# Interface mutations in a minibinder against cofilin

The target is a yeast cofilin.

Target sequence: MVCAFNAFNAVWRYHHFNNFILTFSPDPGIVAVADESLQAFNDLKLGKKHKFIIYKLNDSKTEIVVEETSTESDYDAFLEKLPENDCKYAIYDFEYEIGGGEGKRNKIVFFTWSPDTAPIRSKMVYASSKDALRRALNGVSTDIQGTDFSEVAYETILEKVSRAAGSH

Starting minibinder sequence: QARRELLELILELYDELEKFFSRSQLQEFFNIYQQELERREEGGEDEESNREFIERFMERFQRRLEEAARRQ

This is the structural model for those sequences.
């Protein structure tokens, strides 16, 4: 069995070599945001055509694409789209009630779904790609990092959205 | 562009480490990487090169491995 310190030293030497080379020769494994991904968000934000959007990386892990859009207002329908063993991004147009009977408000919530049982390589790609998508989505009021369903449960999101918006 | 090169470097390192390390050690690799990404994203690192990022990241990871080995 290879000792962990020996393997680490081999990788460390490899890293120094590749870091030197890659300074001048970037690989084409770039994650981009598909035009359809931006269009779906604008349809949700401006057109109210979607209640939620599920995003994923394409098979080659080079582009963030729309996996699904939905008009379903049942929050449990949204949670069913979050797999136990894989990463996603999501946008949800979250409706909540203002205290004192002032009616309802909507806040756009961005989710990074990165469950503990997802492949770690996928978790790294999604963590690294988050900023590209997030910066392209104007008007998001709340960011949620979810690693299990308790962190994205309706009551959890309601509390965070209500607290951030204040009580009016 | 510089962010794209960082991802490629980190994935190459991960792919080599995956051959030898446990899931919990690889999870620590991810945790440190995510923390360093968040630090870089929050600003104050406008001129940080990918080389400097990788060096700091790998030094933190090595330190955590050494600490974990002592706690056995």
């Amino acid at each position: 069995m290879v000792c962990a310190f020996n393997a680490f030293n081999a990788v460390w030497r490899y890293h120094h070599f590749n870091n030197f080379i890659l300074t001048f020769s970037p690989d084409p494994g770039i994650v981009a945001v598909a035009d359809e991904s931006l269009q779906a968000f604008n349809d949700l934000k401006l057109g109210k055509k979607h209640k939620f959007i599920i995003y994923k990386l394409n098979d080659s892990k080079t582009e963030i694409v729309v996996e699904e859009t939905s008009t379903e207002s049942d929050y449990d329908a949204f949670l069913e789209k979050l797999p136990e063993n894989d990463c996603k991004y999501a946008i949800y147009d979250f409706e909540y009630e203002i205290g004192g009977g002032e009616g309802k408000r909507n806040k756009i919530v961005f989710f990074t779904w990165s469950p503990d049982t997802a492949p770690i390589r996928s978790k790294m790609v999604y963590a690294s790609s988050k900023d590209a998508l997030r910066r392209a989505l104007n008007g998001v009021s709340t960011d949620i990092q979810g690693t299990d369903f308790s962190e994205v449960a309706y009551e959890t999101i309601l509390e965070k959205v209500s607290r951030a918006a204040g009580s009016h | 562009q510089a962010r794209r090169e960082l991802l490629e470097l980190i994935l190459e390192l991960y792919d080599e480490l995956e051959k030898f390390f446990s899931r919990s050690q690889l999870q620590e690799f991810f945790n440190i990487y995510q923390q360093e990404l968040e630090r870089r994203e929050e600003g104050g690192e406008d001129e940080e090169s990918n080389r400097e990022f990788i060096e700091r990241f790998m030094e933190r990871f090595q330190r955590r491995l050494e600490e974990a080995a002592r706690r056995q």

All structures and outcomes here are computed predictions, and none has been checked by experiment.

## Helix 1 and the target's N-terminal region

The first step, L9N/E66M, is predicted to be harmless. In binder helix 1, Leu9 rests against target Leu22, whereas the polar Asn9 only grazes target Ile21. In helix 3, Met66 takes over the contact of Glu66 with target Phe5. With no net gain, the parent sequence, meaning the best design so far, remains the starting one.

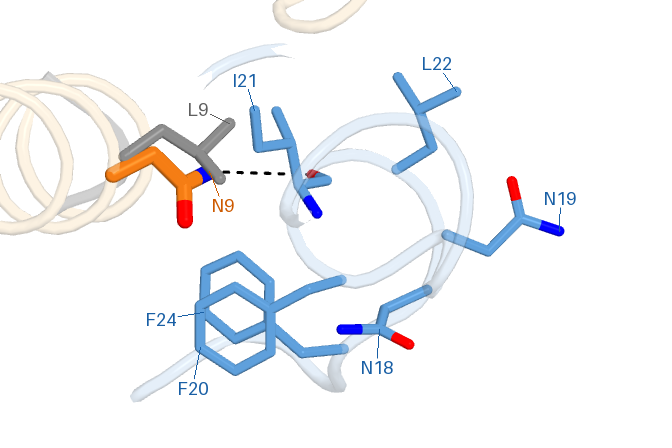
L9N near target Ile21 and Leu22, with the old side chain in gray, the new one in orange and target residues in blue. These views use one predicted model apiece and draw its polar contacts as dashes; some don't hold up in repeat predictions, and the text doesn't count them.

E5V/D15E is also predicted to be harmless and is not kept. Val5, in the binder's opening loop, sits more firmly against target Pro26, and Glu15 preserves the salt bridge from helix 1 to target Arg121. Binder Gln1 gains target Ile30, but helix 1 loses contacts with target Val11, Arg121 and Met124, which may offset the gains.

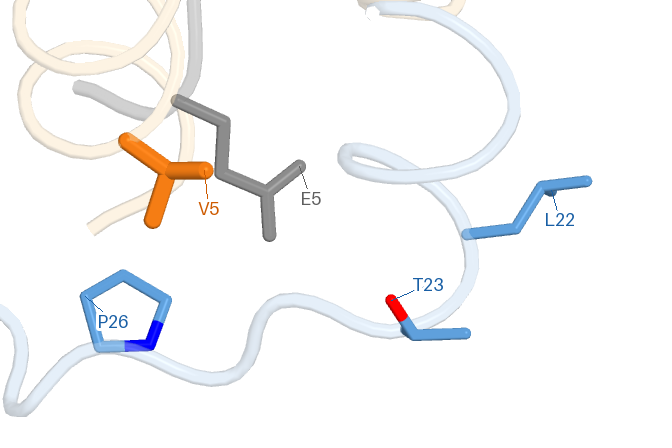
E5V beside target Leu22, Thr23 and Pro26.

The next step, L9Q/L17A, is predicted to be helpful. In helix 1, Gln9 gives up target Leu22, and position 17 trades target Val11 for Phe8. Binder Leu13 now reaches target Phe8 and Trp12, and binder Glu16 also reaches Phe8, while helix 3 loses some contacts with those rings. The small alanine may let helix 1 settle against this aromatic patch, although neither mutation is tested alone. Both enter the parent sequence.

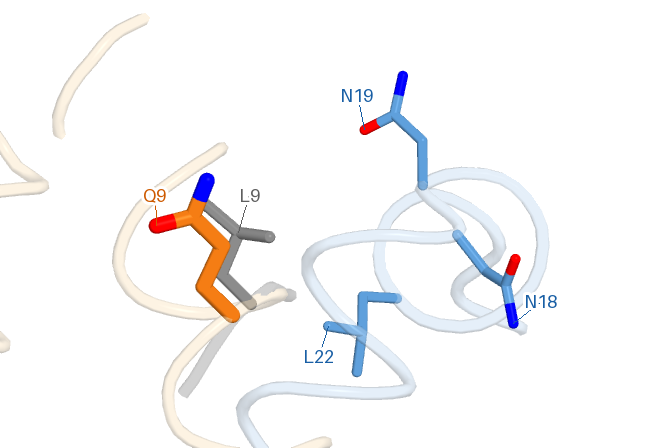
L9Q with target Asn18, Asn19 and Leu22.

## Helix 2 and the aromatic contacts

Q25I/Q27L, in helix 2, is predicted to be neutral, leaving the parent sequence as it is. Ile25 makes fuller contact with target Met1, while Leu27 exchanges a hydrogen bond to target Lys123 for nonpolar contact with target Ile120. The added packing may roughly repay the lost bond.

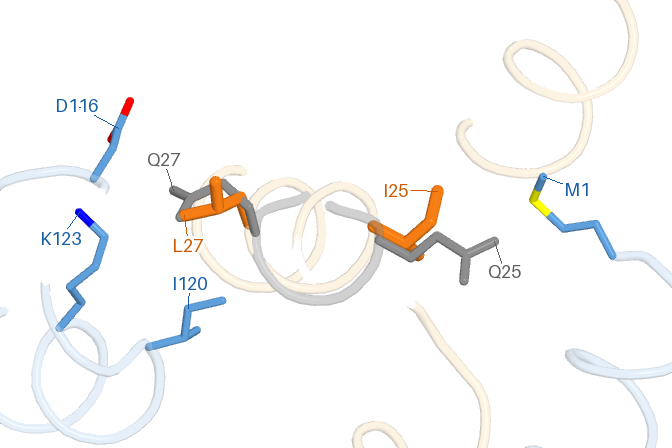
Q25I/Q27L among target Met1, Asp116, Ile120 and Lys123.

L26W/F61I is predicted to be very harmful and is dropped. In the parent sequence, Phe61 of helix 3 lies against target Phe5 and Phe8, and Leu26 of helix 2 just brushes target Ile120. The variant cannot be placed reliably, so its contacts are unknown. Losing a ring from the aromatic cluster and crowding by tryptophan are both plausible causes.

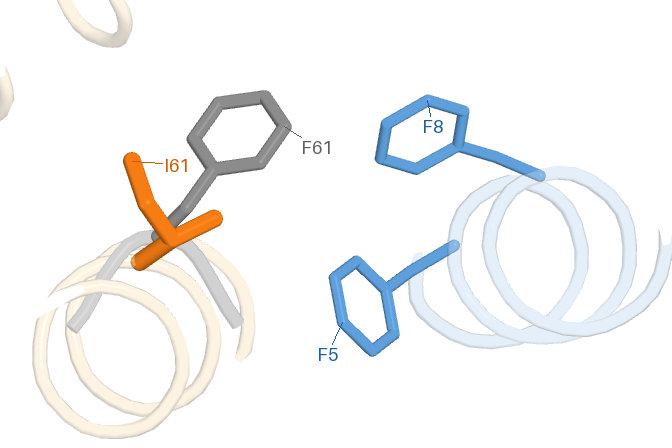
F61I overlaid on the parent's pose, with target Phe5 and Phe8.

For R4F/F21V, the predicted effect is again very harmful, and the pair is discarded. Binder Arg4 had touched target Gly29 and Ile30, while Phe21, in the loop after helix 1, had nestled among target Ala4, Phe5 and Phe8. No dependable complex emerges. Valine may be too short to fill that site, though the change at position 4 could contribute.

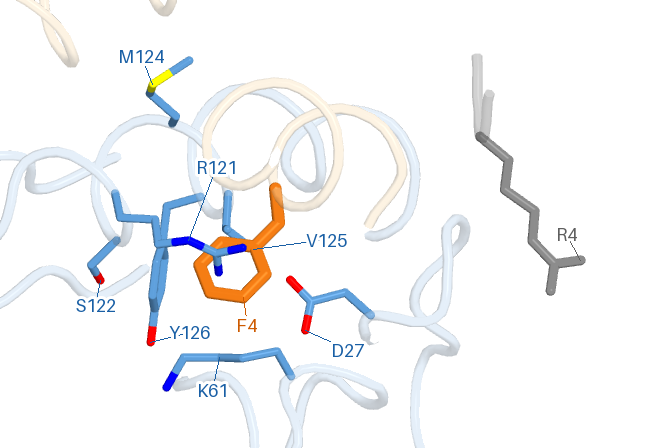
R4F overlaid on the parent's pose, with target residues including Asp27, Arg121 and Val125.

## Polar contacts and the loop after helix 2

R23K/E66M is predicted to be harmful and is not retained. Arg23 in binder helix 2 hydrogen bonds to the backbone of target Asp116 and Ala118 and leans on target Ile120. Lys23 keeps the charge but only skims Ile120, and position 66 remains marginal to target Val2. Binder Leu11 gains target Met124 without making up the difference. Since E66M was tolerated in the first step, the likelier cause is loss of the guanidinium group, which can donate hydrogen bonds to several backbone carbonyls at once.

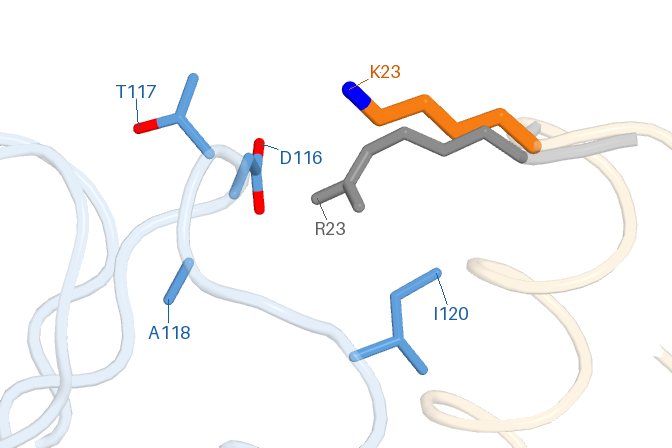
R23K beside target Asp116, Thr117, Ala118 and Ile120.

The step D15E/Q34M is predicted to be very harmful, so the parent sequence stands. Binder Asp15 had formed the salt bridge with target Arg121, and Gln34 in helix 2 had lightly touched target Gln145. The variant's placement is uncertain. Glutamate keeps the charge and the Gln34 contact is slight, so these contacts do not explain the size of the loss.

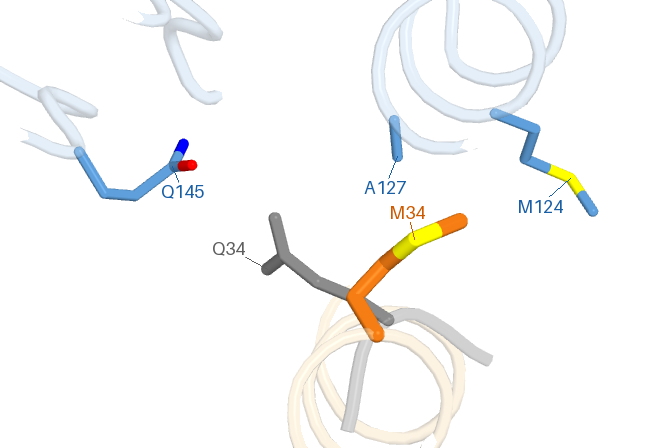
Q34M overlaid on the parent's pose, with target Met124, Ala127 and Gln145.

R23Y/E41D is likewise predicted to be very harmful and is set aside, with no trustworthy model of the complex. Tyrosine cannot reproduce the hydrogen bonding pattern of binder Arg23, which may account for the result. In the loop after helix 2, Asp41 retains the negative charge that Glu41 held close to target Asp131.

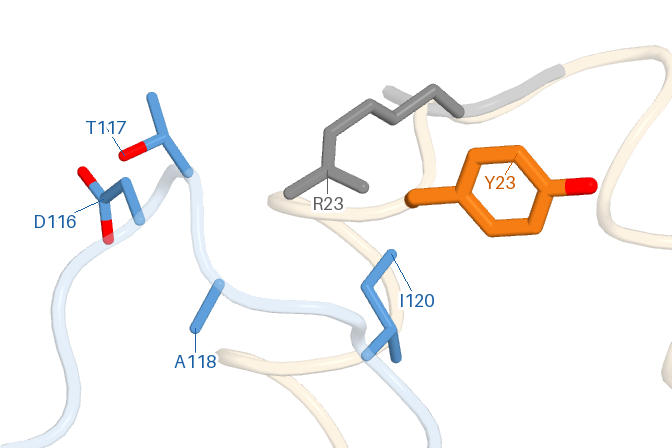
R23Y overlaid on the parent's pose, near target Asp116, Ala118 and Ile120.

With E8I/R23L, the predicted effect is once more very harmful, and neither mutation is kept. Glu8 in helix 1 had contacted target Ser25, and the variant finds no clear position on the target. A leucine side chain at binder position 23 cannot hydrogen bond to the target backbone. The losses with lysine, tyrosine and leucine together suggest a need for arginine, although each comes with a second mutation.

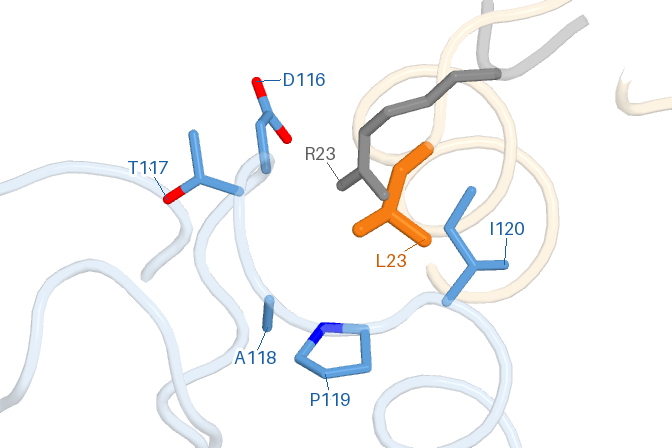
R23L overlaid on the parent's pose, along target Asp116 to Ile120.

E42P/A68L is predicted to be helpful and joins the parent sequence. Neither original residue contacts the target steadily. Pro42, in the loop after helix 2, comes just within reach of target Arg135, while Leu68 in helix 3 stays off the interface. The close approach of like charges between binder Glu41 and target Asp131 disappears. Proline may reshape the loop and relieve that repulsion, but an effect of Leu68 on the binder's fold is also possible.

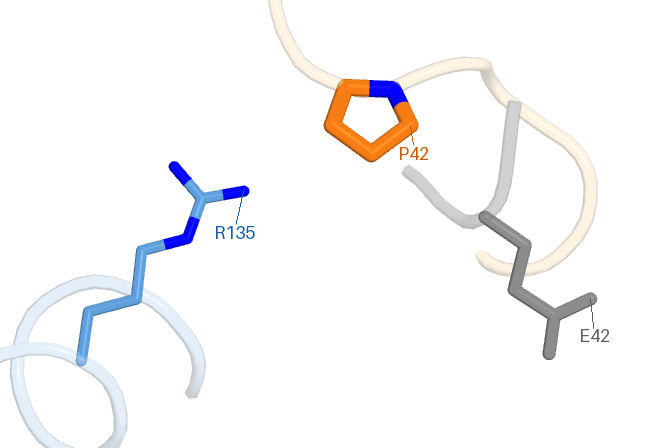
E42P near target Arg135, with the old binder overlaid on the new pose.

D15E/L26T is predicted to be very harmful and is rejected. Glu15 still pairs with target Arg121, Thr26 brushes target Ile120 as leucine did, and binder Leu11 gains target Met124, so the contacts offer no explanation. Because D15E was tolerated alongside E5V in an earlier background, suspicion falls partly on threonine, whose branched, polar side chain may support helix 2 poorly.

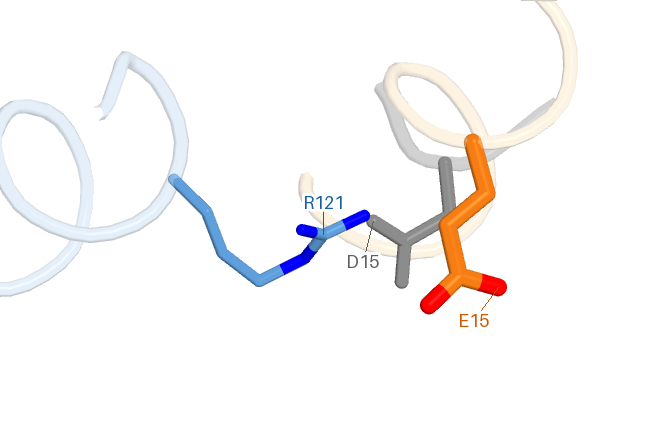
D15E facing target Arg121.

## The opening loop and the face of helix 1

In helix 1, L13V/E16L is predicted to be harmless. Val13 keeps the contacts of leucine with target Phe8 and Trp12. Leu16 keeps those of glutamate with target Phe8 and Val11 and adds Trp12. The extra nonpolar contact brings the pair no clear advantage, and the parent sequence is unchanged.

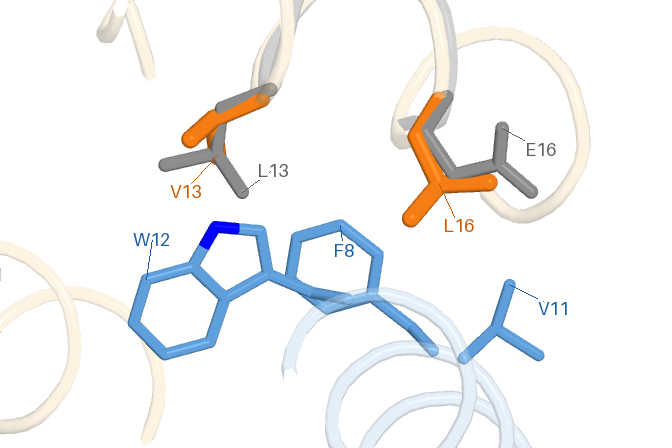
L13V/E16L against target Phe8, Val11 and Trp12.

The step E5S/I10M is predicted to be helpful, and both mutations are carried forward. Ser5 meets target Gly29, where glutamate had no lasting contact. Met10 touches target Met124 less than isoleucine did, but binder Leu11 gains that residue and binder Leu7 gains target Val125. Binder Arg4 leaves target Gly29 and Ile30, and binder Arg3 no longer sits near the like charge of target Arg135. The benefit may therefore come from a resettling of the binder's N-terminal end, and it cannot be assigned to either mutation.

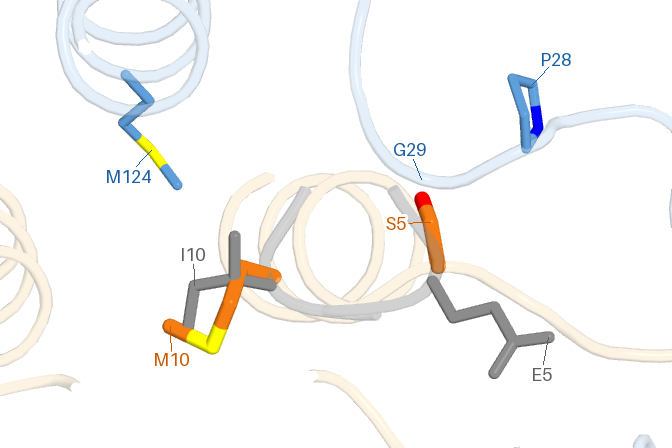
E5S/I10M with target Pro28, Gly29 and Met124.

M10K/E16Y is predicted to be very harmful and goes no further. Binder Met10 had bordered target Met124, and Glu16 had lain against target Phe8 and Val11. The new contacts cannot be modelled with confidence. Lysine may bring a charge into nonpolar surroundings, or tyrosine may be too bulky for a site that accepts glutamate and leucine.

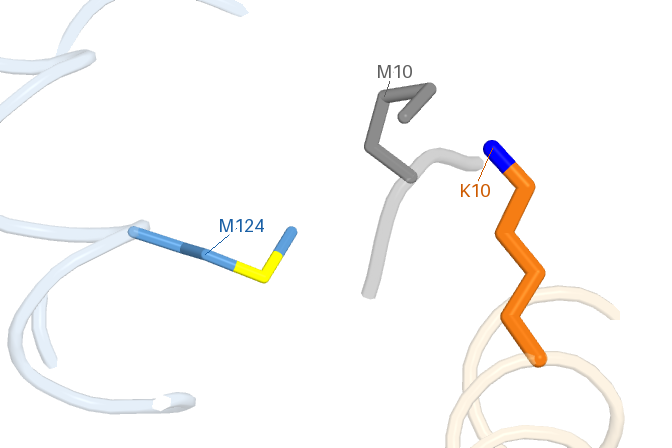
M10K overlaid on the parent's pose, beside target Met124.

For E8H/Q25Y, the predicted effect is neutral, and the parent sequence stays. His8 in helix 1 keeps the contact with target Asp27, and Tyr25 in helix 2 keeps that with target Met1. Binder Phe21 also reaches Met1, and binder Tyr33 gains a hydrogen bond to target Ser128, without an overall benefit.

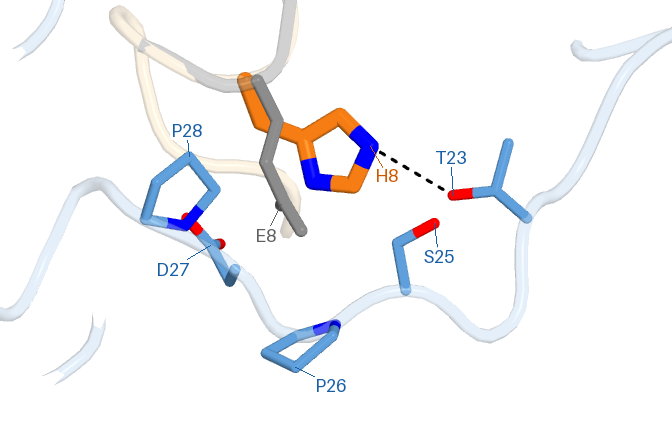
E8H beside target Ser25, Pro26, Asp27 and Pro28.

## Helix 3 and the connecting loops

L65Y/A69E, toward the end of helix 3, is predicted to be harmless but is not adopted. Tyr65 holds on to target Phe5, both mutated positions lose target Met1, and binder Met58 loses Phe5. These contacts with the target's first residue therefore appear dispensable.

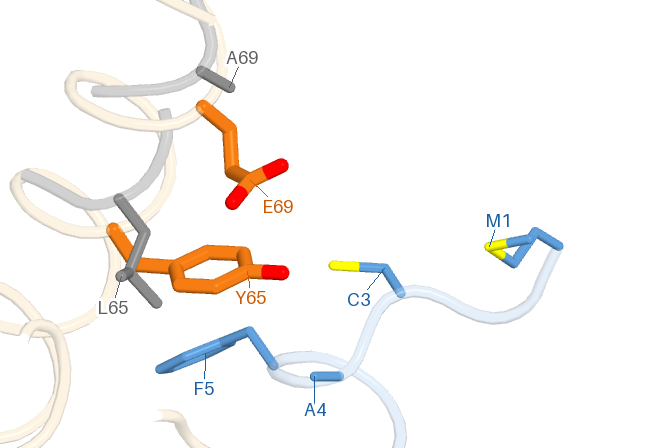
L65Y/A69E near target Met1, Cys3, Ala4 and Phe5.

F21G/P42L is predicted to be very harmful and is discarded. The variant has no reliable arrangement on the target. Glycine removes the ring that lay among target Ala4, Phe5 and Phe8, and leucine replaces the proline near target Arg135, so both binder loops may become more flexible. Together with the step containing F21V, this suggests that Phe21 matters, though neither step isolates it.

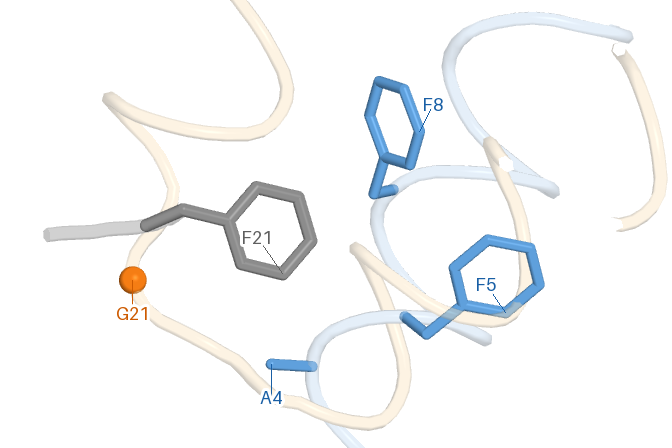
F21G overlaid on the parent's pose, with target Ala4, Phe5 and Phe8.

Q27N/I54N is predicted to be harmless and leaves the parent sequence unchanged. The shorter Asn27 loses the hydrogen bond to target Lys123 and only grazes target Ile120. In helix 3, position 54 shifts from target Trp12 to His16, and binder Glu55 loses its salt bridge with target Arg13. A hydrogen bond gained between binder Tyr33 and target Ser128 may partly compensate.

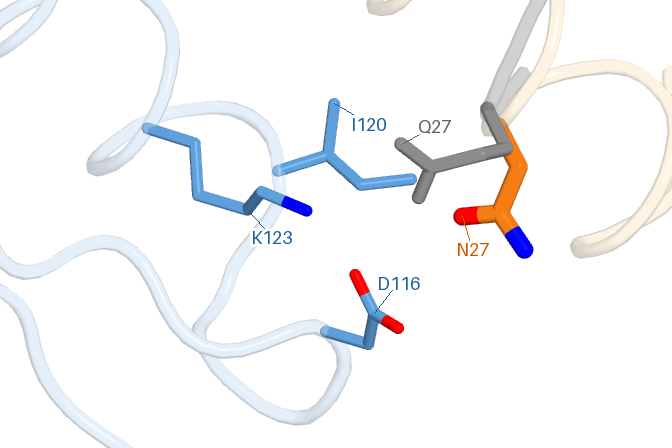
Q27N with target Asp116, Ile120 and Lys123.

## The whole interface

The best design carries E5S/L9Q/I10M/L17A/E42P/A68L. Its interface is modelled with confidence and is predicted to be far better than that of the starting design.

Final sequence: QARRSLLEQMLELYDEAEKFFSRSQLQEFFNIYQQELERREPGGEDEESNREFIERFMERFQRRLEELARRQ

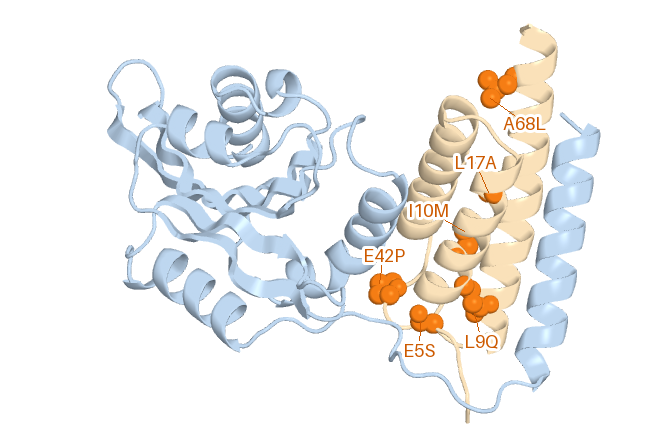
The final complex, with the target in pale blue, the binder in pale orange and side chains that differ from the start as orange spheres.

The predictions favor a binder that covers two largely nonpolar surfaces of this cofilin. The first, around target Phe5, Phe8 and Trp12, is met by binder Leu13, Phe20, Phe21, Met58 and Phe61, with a small alanine at position 17. Aromatic rings appear preferable at positions 21 and 61. The second, along the target helix from Ile120 to Ser128, takes the aliphatic and aromatic side chains of binder Leu7, Leu11, Tyr14, Phe29, Phe30, Tyr33 and Leu37, whose roles rest on modelled contacts alone.

Among polar contacts, the predictions favor arginine at binder position 23 for the backbone of target Asp116 and Ala118. An acidic residue at position 15 pairs with target Arg121, with aspartate the safer choice. Binder positions 25, 27, 54, 65 and 69 appear more permissive, and added contact at the margins does not reliably help.

The changes to avoid, all inferred from paired mutations, are replacing binder Arg23, shrinking Phe21 or Phe61, exchanging Leu26 for a much larger or a polar residue, and combining a charge at position 10 with a bulky ring at 16. The favored designs also keep the binder's loop charges away from like charges on target Asp131 and Arg135.